The site on this bacterial DUF1841 family protein poses a mixed chemical problem. Its helices present leucine, isoleucine and methionine side chains alongside glutamates and polar amides, so a binder has to cover greasy surface without stranding the polar groups next to it.

The target sequence: MKKYDPHTAPVPEDWNLLDEAERIELIKRYHKKARVKLPNATLHAGIHTGVENQIAMGDETPVARTIERLLDEGLDRHDALHAVGAALAHHIHAIMANPETAPGEDAYYQELEALTARKWRES

The starting binder, a 118-residue nanobody: QVQLVESGGGLVQPGGSLRLSCAASGFFFDFTIINWYRQVPGQGLEWVTSIDFEGTIQYADSVKGRFTVSRDNPKSTVSLQMNSLKPEDTGVYYCMAISLVSLEFKHWGQGTQVTVSS

Numbering is sequential along each chain, not by an antibody scheme. All structures and binding effects here are computed, not measured. Each trial mutates the incumbent, the best binder so far, and is compared with it.

## Trial 1: Positions 28, 100 and 101

The mutations are Phe28→Tyr in CDR1, and Leu100→Phe and Val101→Leu in CDR3. Phe28 lies against target Glu20, Ala21 and Ile24, Leu100 against target Ile47, Leu88 and Ile92, and Val101 against target Glu20.

Predicted binding is improved, and all three carry forward. Tyr28 keeps the same partners, Phe100 adds target Gly46, and Leu101 adds target Thr49 and a backbone hydrogen bond to Asn53. The larger side chains probably fill the site better, though none can be credited alone.

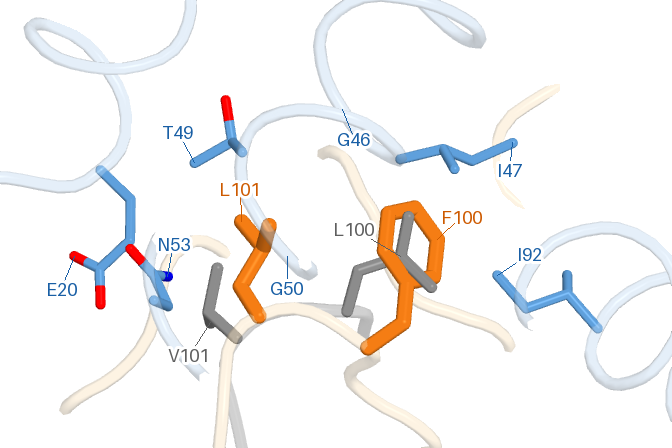
Leu100→Phe and Val101→Leu near target Glu20, Ile47 and Ile92, with old side chains gray, new ones orange and target residues blue. Only one of the repeated predictions is pictured each time, with dashes for its possible hydrogen bonds; the text goes by what most predictions agree on, which may be fewer bonds.

## Trial 2: Position 103

Leu103→Gly removes a CDR3 side chain that touches target Met57 and Glu60.

The variant ranks better and becomes the incumbent. The Gly103 backbone hydrogen-bonds to target Tyr109, and that of binder Ser102 to target Gln54. Glycine's small size and flexibility likely let the loop settle closer, repaying the lost contacts.

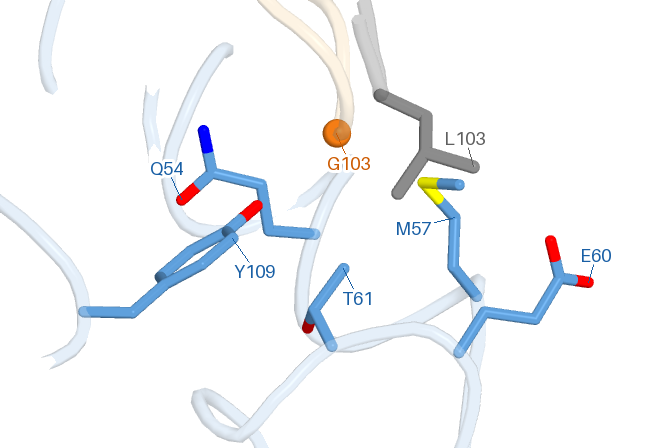
Leu103→Gly with target Gln54, Met57, Glu60 and Tyr109.

## Trial 3: Positions 101, 103 and 105

Leu101→Phe, Gly103→Ile and Phe105→Ile all fall in CDR3. Leu101 contacts target Glu20, Gly46, Thr49 and Asn53, Gly103 bonds to target Tyr109, and Phe105 rests on target Glu105 and Tyr108.

Predicted binding is sharply reduced. No reliable bound arrangement emerges, so there are no new contacts to interpret. Restoring bulk at 103 is a plausible cause, but the other two mutations may contribute.

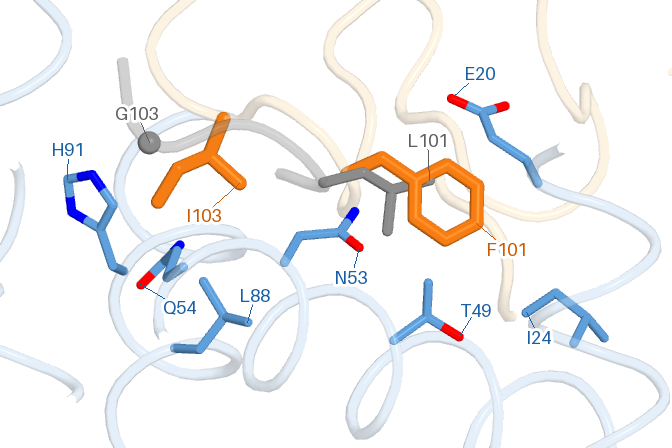
Leu101→Phe and Gly103→Ile with target Glu20, Asn53, Gln54 and Leu88.

## Trial 4: Positions 100, 102 and 105

Next come Phe100→Ile, Ser102→Asn and Phe105→Leu. In the incumbent, Phe100 meets target Leu88, Ile92 and Ile95, Ser102 bonds to target Gln54, and Phe105 touches target Glu105 and Tyr108.

The set is computed to be strongly unfavorable. The binder shifts, putting Ile100 against target Gly46, Ile47 and Ile92, and Leu105 against target Leu88, His91 and Ile95. Both backbone hydrogen bonds, from 102 and 105, disappear. Smaller aliphatic groups may be unable to seat the loop as the rings do.

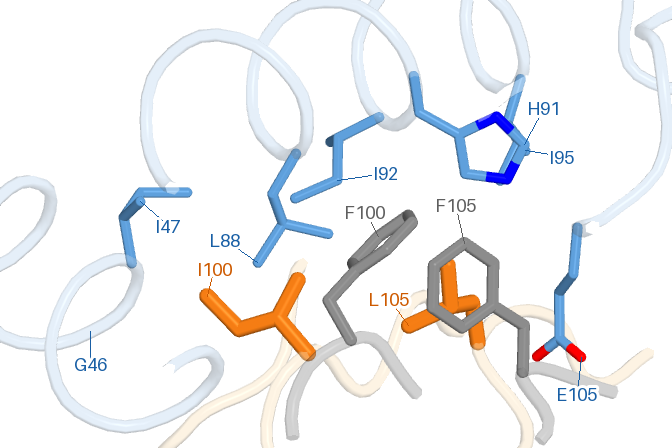
Phe100→Ile and Phe105→Leu with target Ile47, Leu88, His91 and Ile92.

## Trial 5: Positions 35 and 104

Asn35→Trp replaces a CDR1 residue that only grazes target Pro99, while Glu104→Arg replaces a CDR3 residue lying against target Glu105.

This pair is far inferior by the score. Trp35 reaches target Ile95, Met96 and Pro99, but binder Ile33, Ser50 and Phe53 each lose a contact with that patch, and Arg104 hardly meets target Glu105. The indole may be crowding out its neighbors.

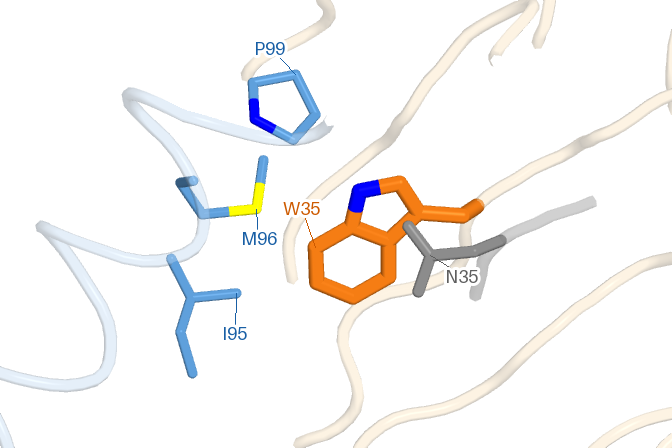
Asn35→Trp with target Ile95, Met96 and Pro99.

## Trial 6: Positions 35 and 102

Asn35→Gly removes the marginal contact with target Pro99, and Ser102→Thr alters the residue whose backbone bonds to target Gln54.

Predicted binding is essentially unchanged, and the incumbent stays. Gly35 has no stable partner, and Thr102 only brushes target Gln54 and Tyr109. Neither the Asn35 side chain nor that hydrogen bond appears essential.

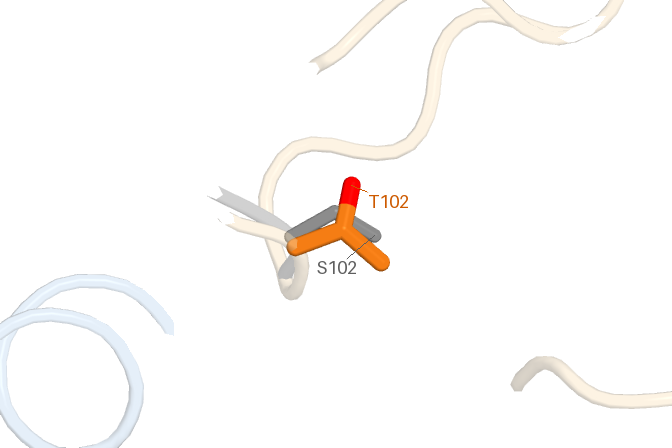
Ser102→Thr, with no target residue near enough to be drawn.

## Trial 7: Position 104

Glu104→Lys reverses a charge that sits against target Glu105.

The variant ranks about level and is not kept. Lys104 touches the same glutamate without a salt bridge, perhaps because water screens the charges here.

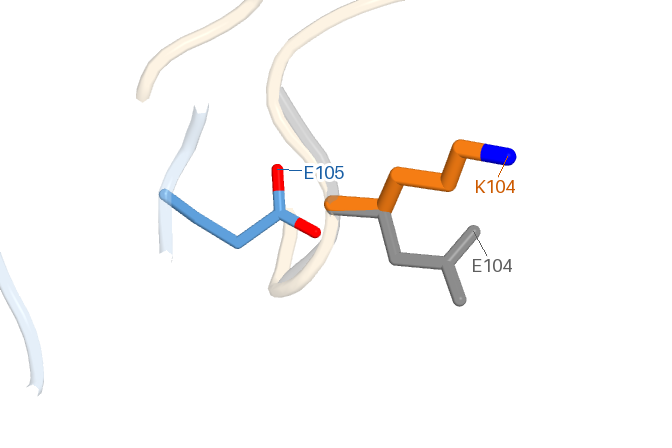
Glu104→Lys beside target Glu105.

## Trial 8: Positions 28, 101 and 105

This trial combines Tyr28→Lys, Leu101→Gly and Phe105→Lys. Tyr28 covers target Glu20, Ala21 and Ile24, Leu101 touches target Glu20, Gly46 and Thr49, and Phe105 meets target Glu105 and Tyr108.

The result ranks much worse. The binder moves, Lys28 loses target Ile24, Gly101 keeps only its backbone bond to target Asn53, and Lys105 finds no lasting contact. Nearby glutamates apparently cannot compensate for so much lost hydrophobic packing.

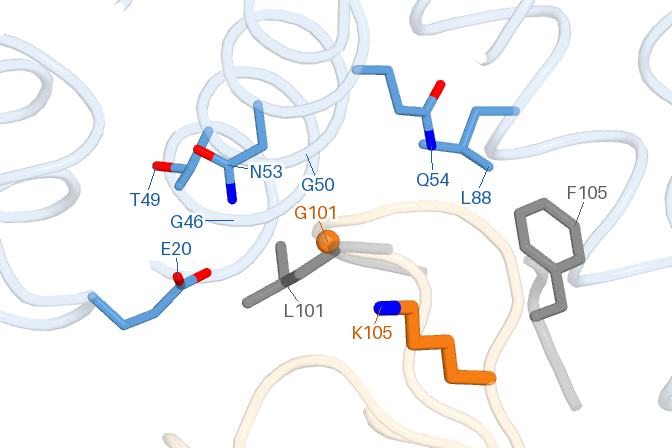
Leu101→Gly and Phe105→Lys with target Glu20, Thr49, Asn53 and Leu88.

## Trial 9: Positions 52, 100 and 101

Asp52→Glu in CDR2 accompanies Phe100→Val and Leu101→Val. Asp52 touches target Met96, Phe100 target Leu88, Ile92 and Ile95, and Leu101 target Glu20, Gly46 and Thr49.

Predicted binding is greatly reduced. Glu52 and Val101 keep their partners, with Val101 adding target Ile24, but Val100 reaches only target Ile47 and Ile92. Underfilling the space at 100 is the likeliest explanation, although it is not isolated.

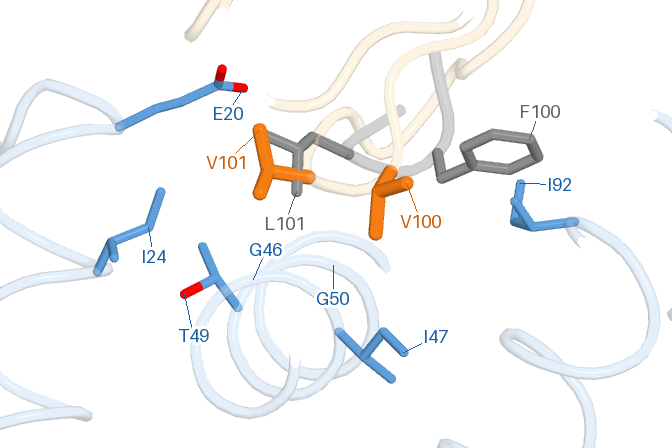
Leu101→Val and Phe100→Val with target Glu20, Ile24, Ile47 and Ile92.

## Trial 10: Positions 31 and 58

Phe31→Leu changes a CDR1 residue against target Leu43, Gly46 and Ile92. Gln58→His changes a CDR2 residue that touches target Pro99 and bonds to the Met96 backbone.

The pair is computed to be favorable and carries forward. Leu31 contacts target Thr42 and Leu43, while His58 keeps Pro99 without the hydrogen bond. Binder Phe100 gains target Leu43, Gly46 and Ile47 and lets go of Ile95. The smaller leucine may make room for that ring, though His58 could also contribute.

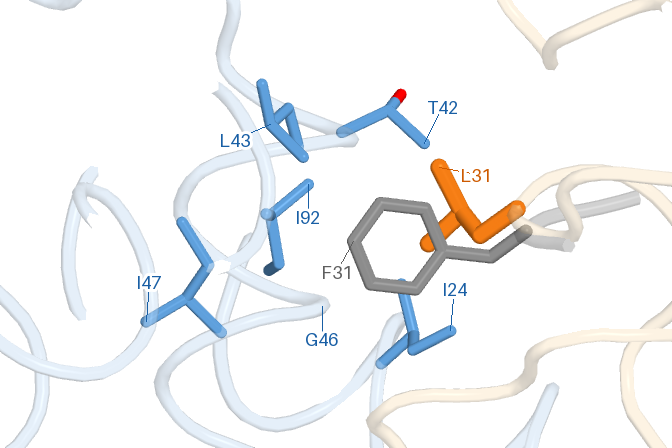
Phe31→Leu with target Thr42, Leu43, Gly46 and Ile92.

## Trial 11: Positions 52 and 104

Asp52→Asn neutralizes a residue against target Met96, and Glu104→Lys again reverses the charge beside target Glu105.

The variant is comparable by the score, so neither mutation is kept. Both contacts persist, suggesting that neither depends on a negative charge.

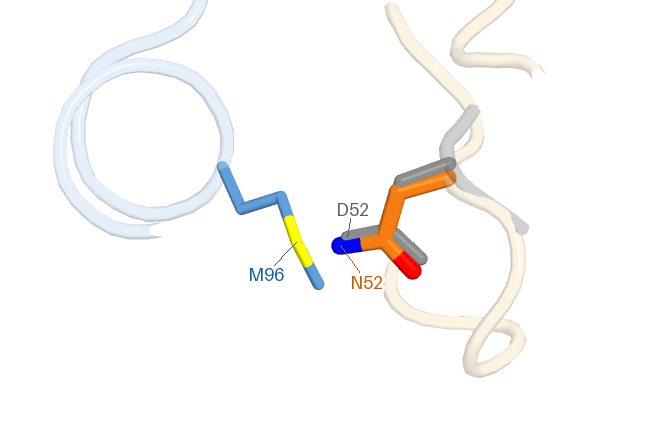
Asp52→Asn beside target Met96.

## Trial 12: Positions 32, 52 and 54

The mutations are Thr32→Gly, Asp52→Asn and Glu54→Phe. Thr32 in CDR1 has no regular partner, while both CDR2 acids touch target Met96.

Predicted binding is about the same, leaving the incumbent in place. Gly32 stays free, and Asn52 and Phe54 both meet target Met96, which binder Ile33 loses. The new ring seems to find no extra surface to bury.

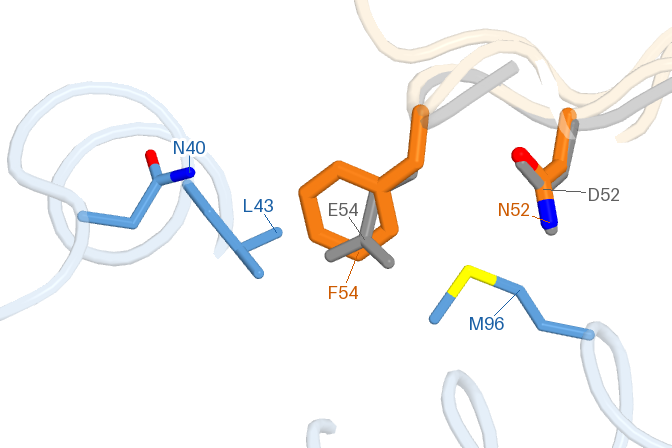
Glu54→Phe and Asp52→Asn with target Asn40, Leu43 and Met96.

## Trial 13: Positions 58, 100 and 102

His58→Phe, Phe100→Met and Ser102→Asp are made together. His58 touches target Pro99, Phe100 spans target Leu43, Gly46, Ile47, Leu88 and Ile92, and the backbones of 100 and 102 bond to target Gln54.

The combination is computed to be highly unfavorable. The complex cannot be modelled with confidence, so any reason is tentative: flexible methionine may replace the ring poorly, or the aspartate may be costly to bury.

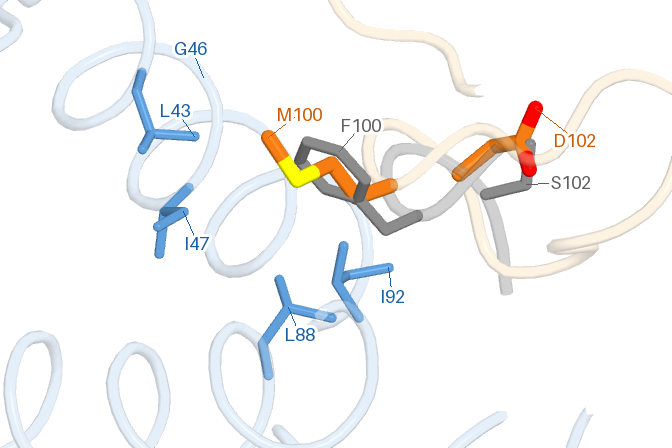
Phe100→Met and Ser102→Asp with target Leu43, Ile47, Leu88 and Ile92.

## Trial 14: Positions 54 and 106

Glu54→Phe, beside target Met96, is now paired with Lys106→Asp in CDR3. Lys106 hydrogen-bonds to the backbone of target Ala102.

The variant ranks roughly equal and is not adopted. Phe54 keeps target Met96, Asp106 disengages, and both backbone bonds to target Gln54 vanish. New contacts from binder Trp47 to target Pro99 and binder Leu101 to target Ile24 may offset these losses.

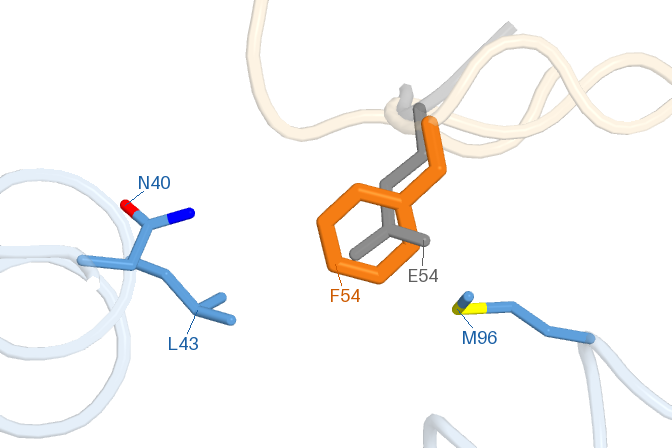
Glu54→Phe with target Asn40, Leu43 and Met96.

## Trial 15: Position 101

Leu101→Arg puts a charge in place of a residue that touches target Glu20 and Thr49 and bonds through its backbone to Asn53.

It is inferior by the score and is dropped. Arg101 keeps that bond and forms a salt bridge with target Glu20, but loses Thr49 and approaches target Arg23. Binder Tyr28 also loses its backbone bond to target Glu20. Repulsion and lost packing probably outweigh the new ion pair.

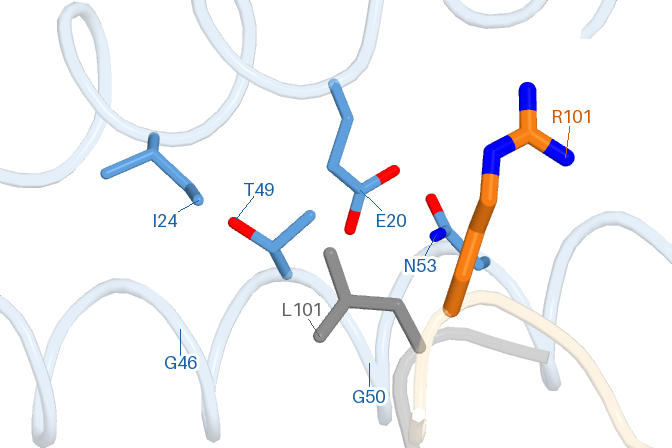
Leu101→Arg with target Glu20, Ile24, Thr49 and Asn53.

## What the predictions favor

The best design comes from trial 10 and carries Phe28→Tyr, Phe31→Leu, Gln58→His, Leu100→Phe, Val101→Leu and Leu103→Gly. It ranks far better than the start, with a confidently modelled interface.

Its sequence: QVQLVESGGGLVQPGGSLRLSCAASGFYFDLTIINWYRQVPGQGLEWVTSIDFEGTIHYADSVKGRFTVSRDNPKSTVSLQMNSLKPEDTGVYYCMAISFLSGEFKHWGQGTQVTVSS

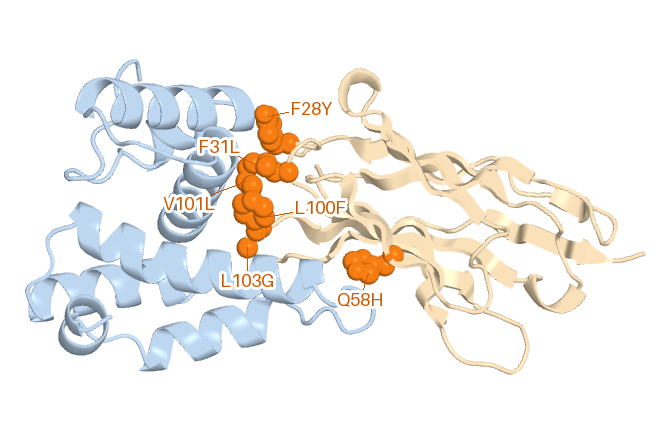
The final complex, with the target pale blue, the binder pale orange and side chains that differ from the start as orange spheres.

The predictions favor an interface carried largely by CDR3. They prefer phenylalanine at binder position 100, among target Leu43, Ile47, Leu88 and Ile92, and at 105, against target Leu88, His91 and Tyr108. Every replacement of these rings ranks far worse, though always alongside other mutations. Between them, leucine suits 101 and glycine suits 103, the only gain traced to a single mutation.

Around that core, the favored binder has an aromatic at 28 over target Ala21 and Ile24, a medium hydrophobe at 31, and Ile33, Phe53 and His58 covering the target's Ile95, Met96 and Pro99 patch. Binder positions 32, 52, 54, 104 and 106 tolerate some substitutions without predicted gain. The predictions argue against arginine at 101 and, less directly, against bulk at 35 or 103 and against trading hydrophobic contacts for charges near the target's glutamates.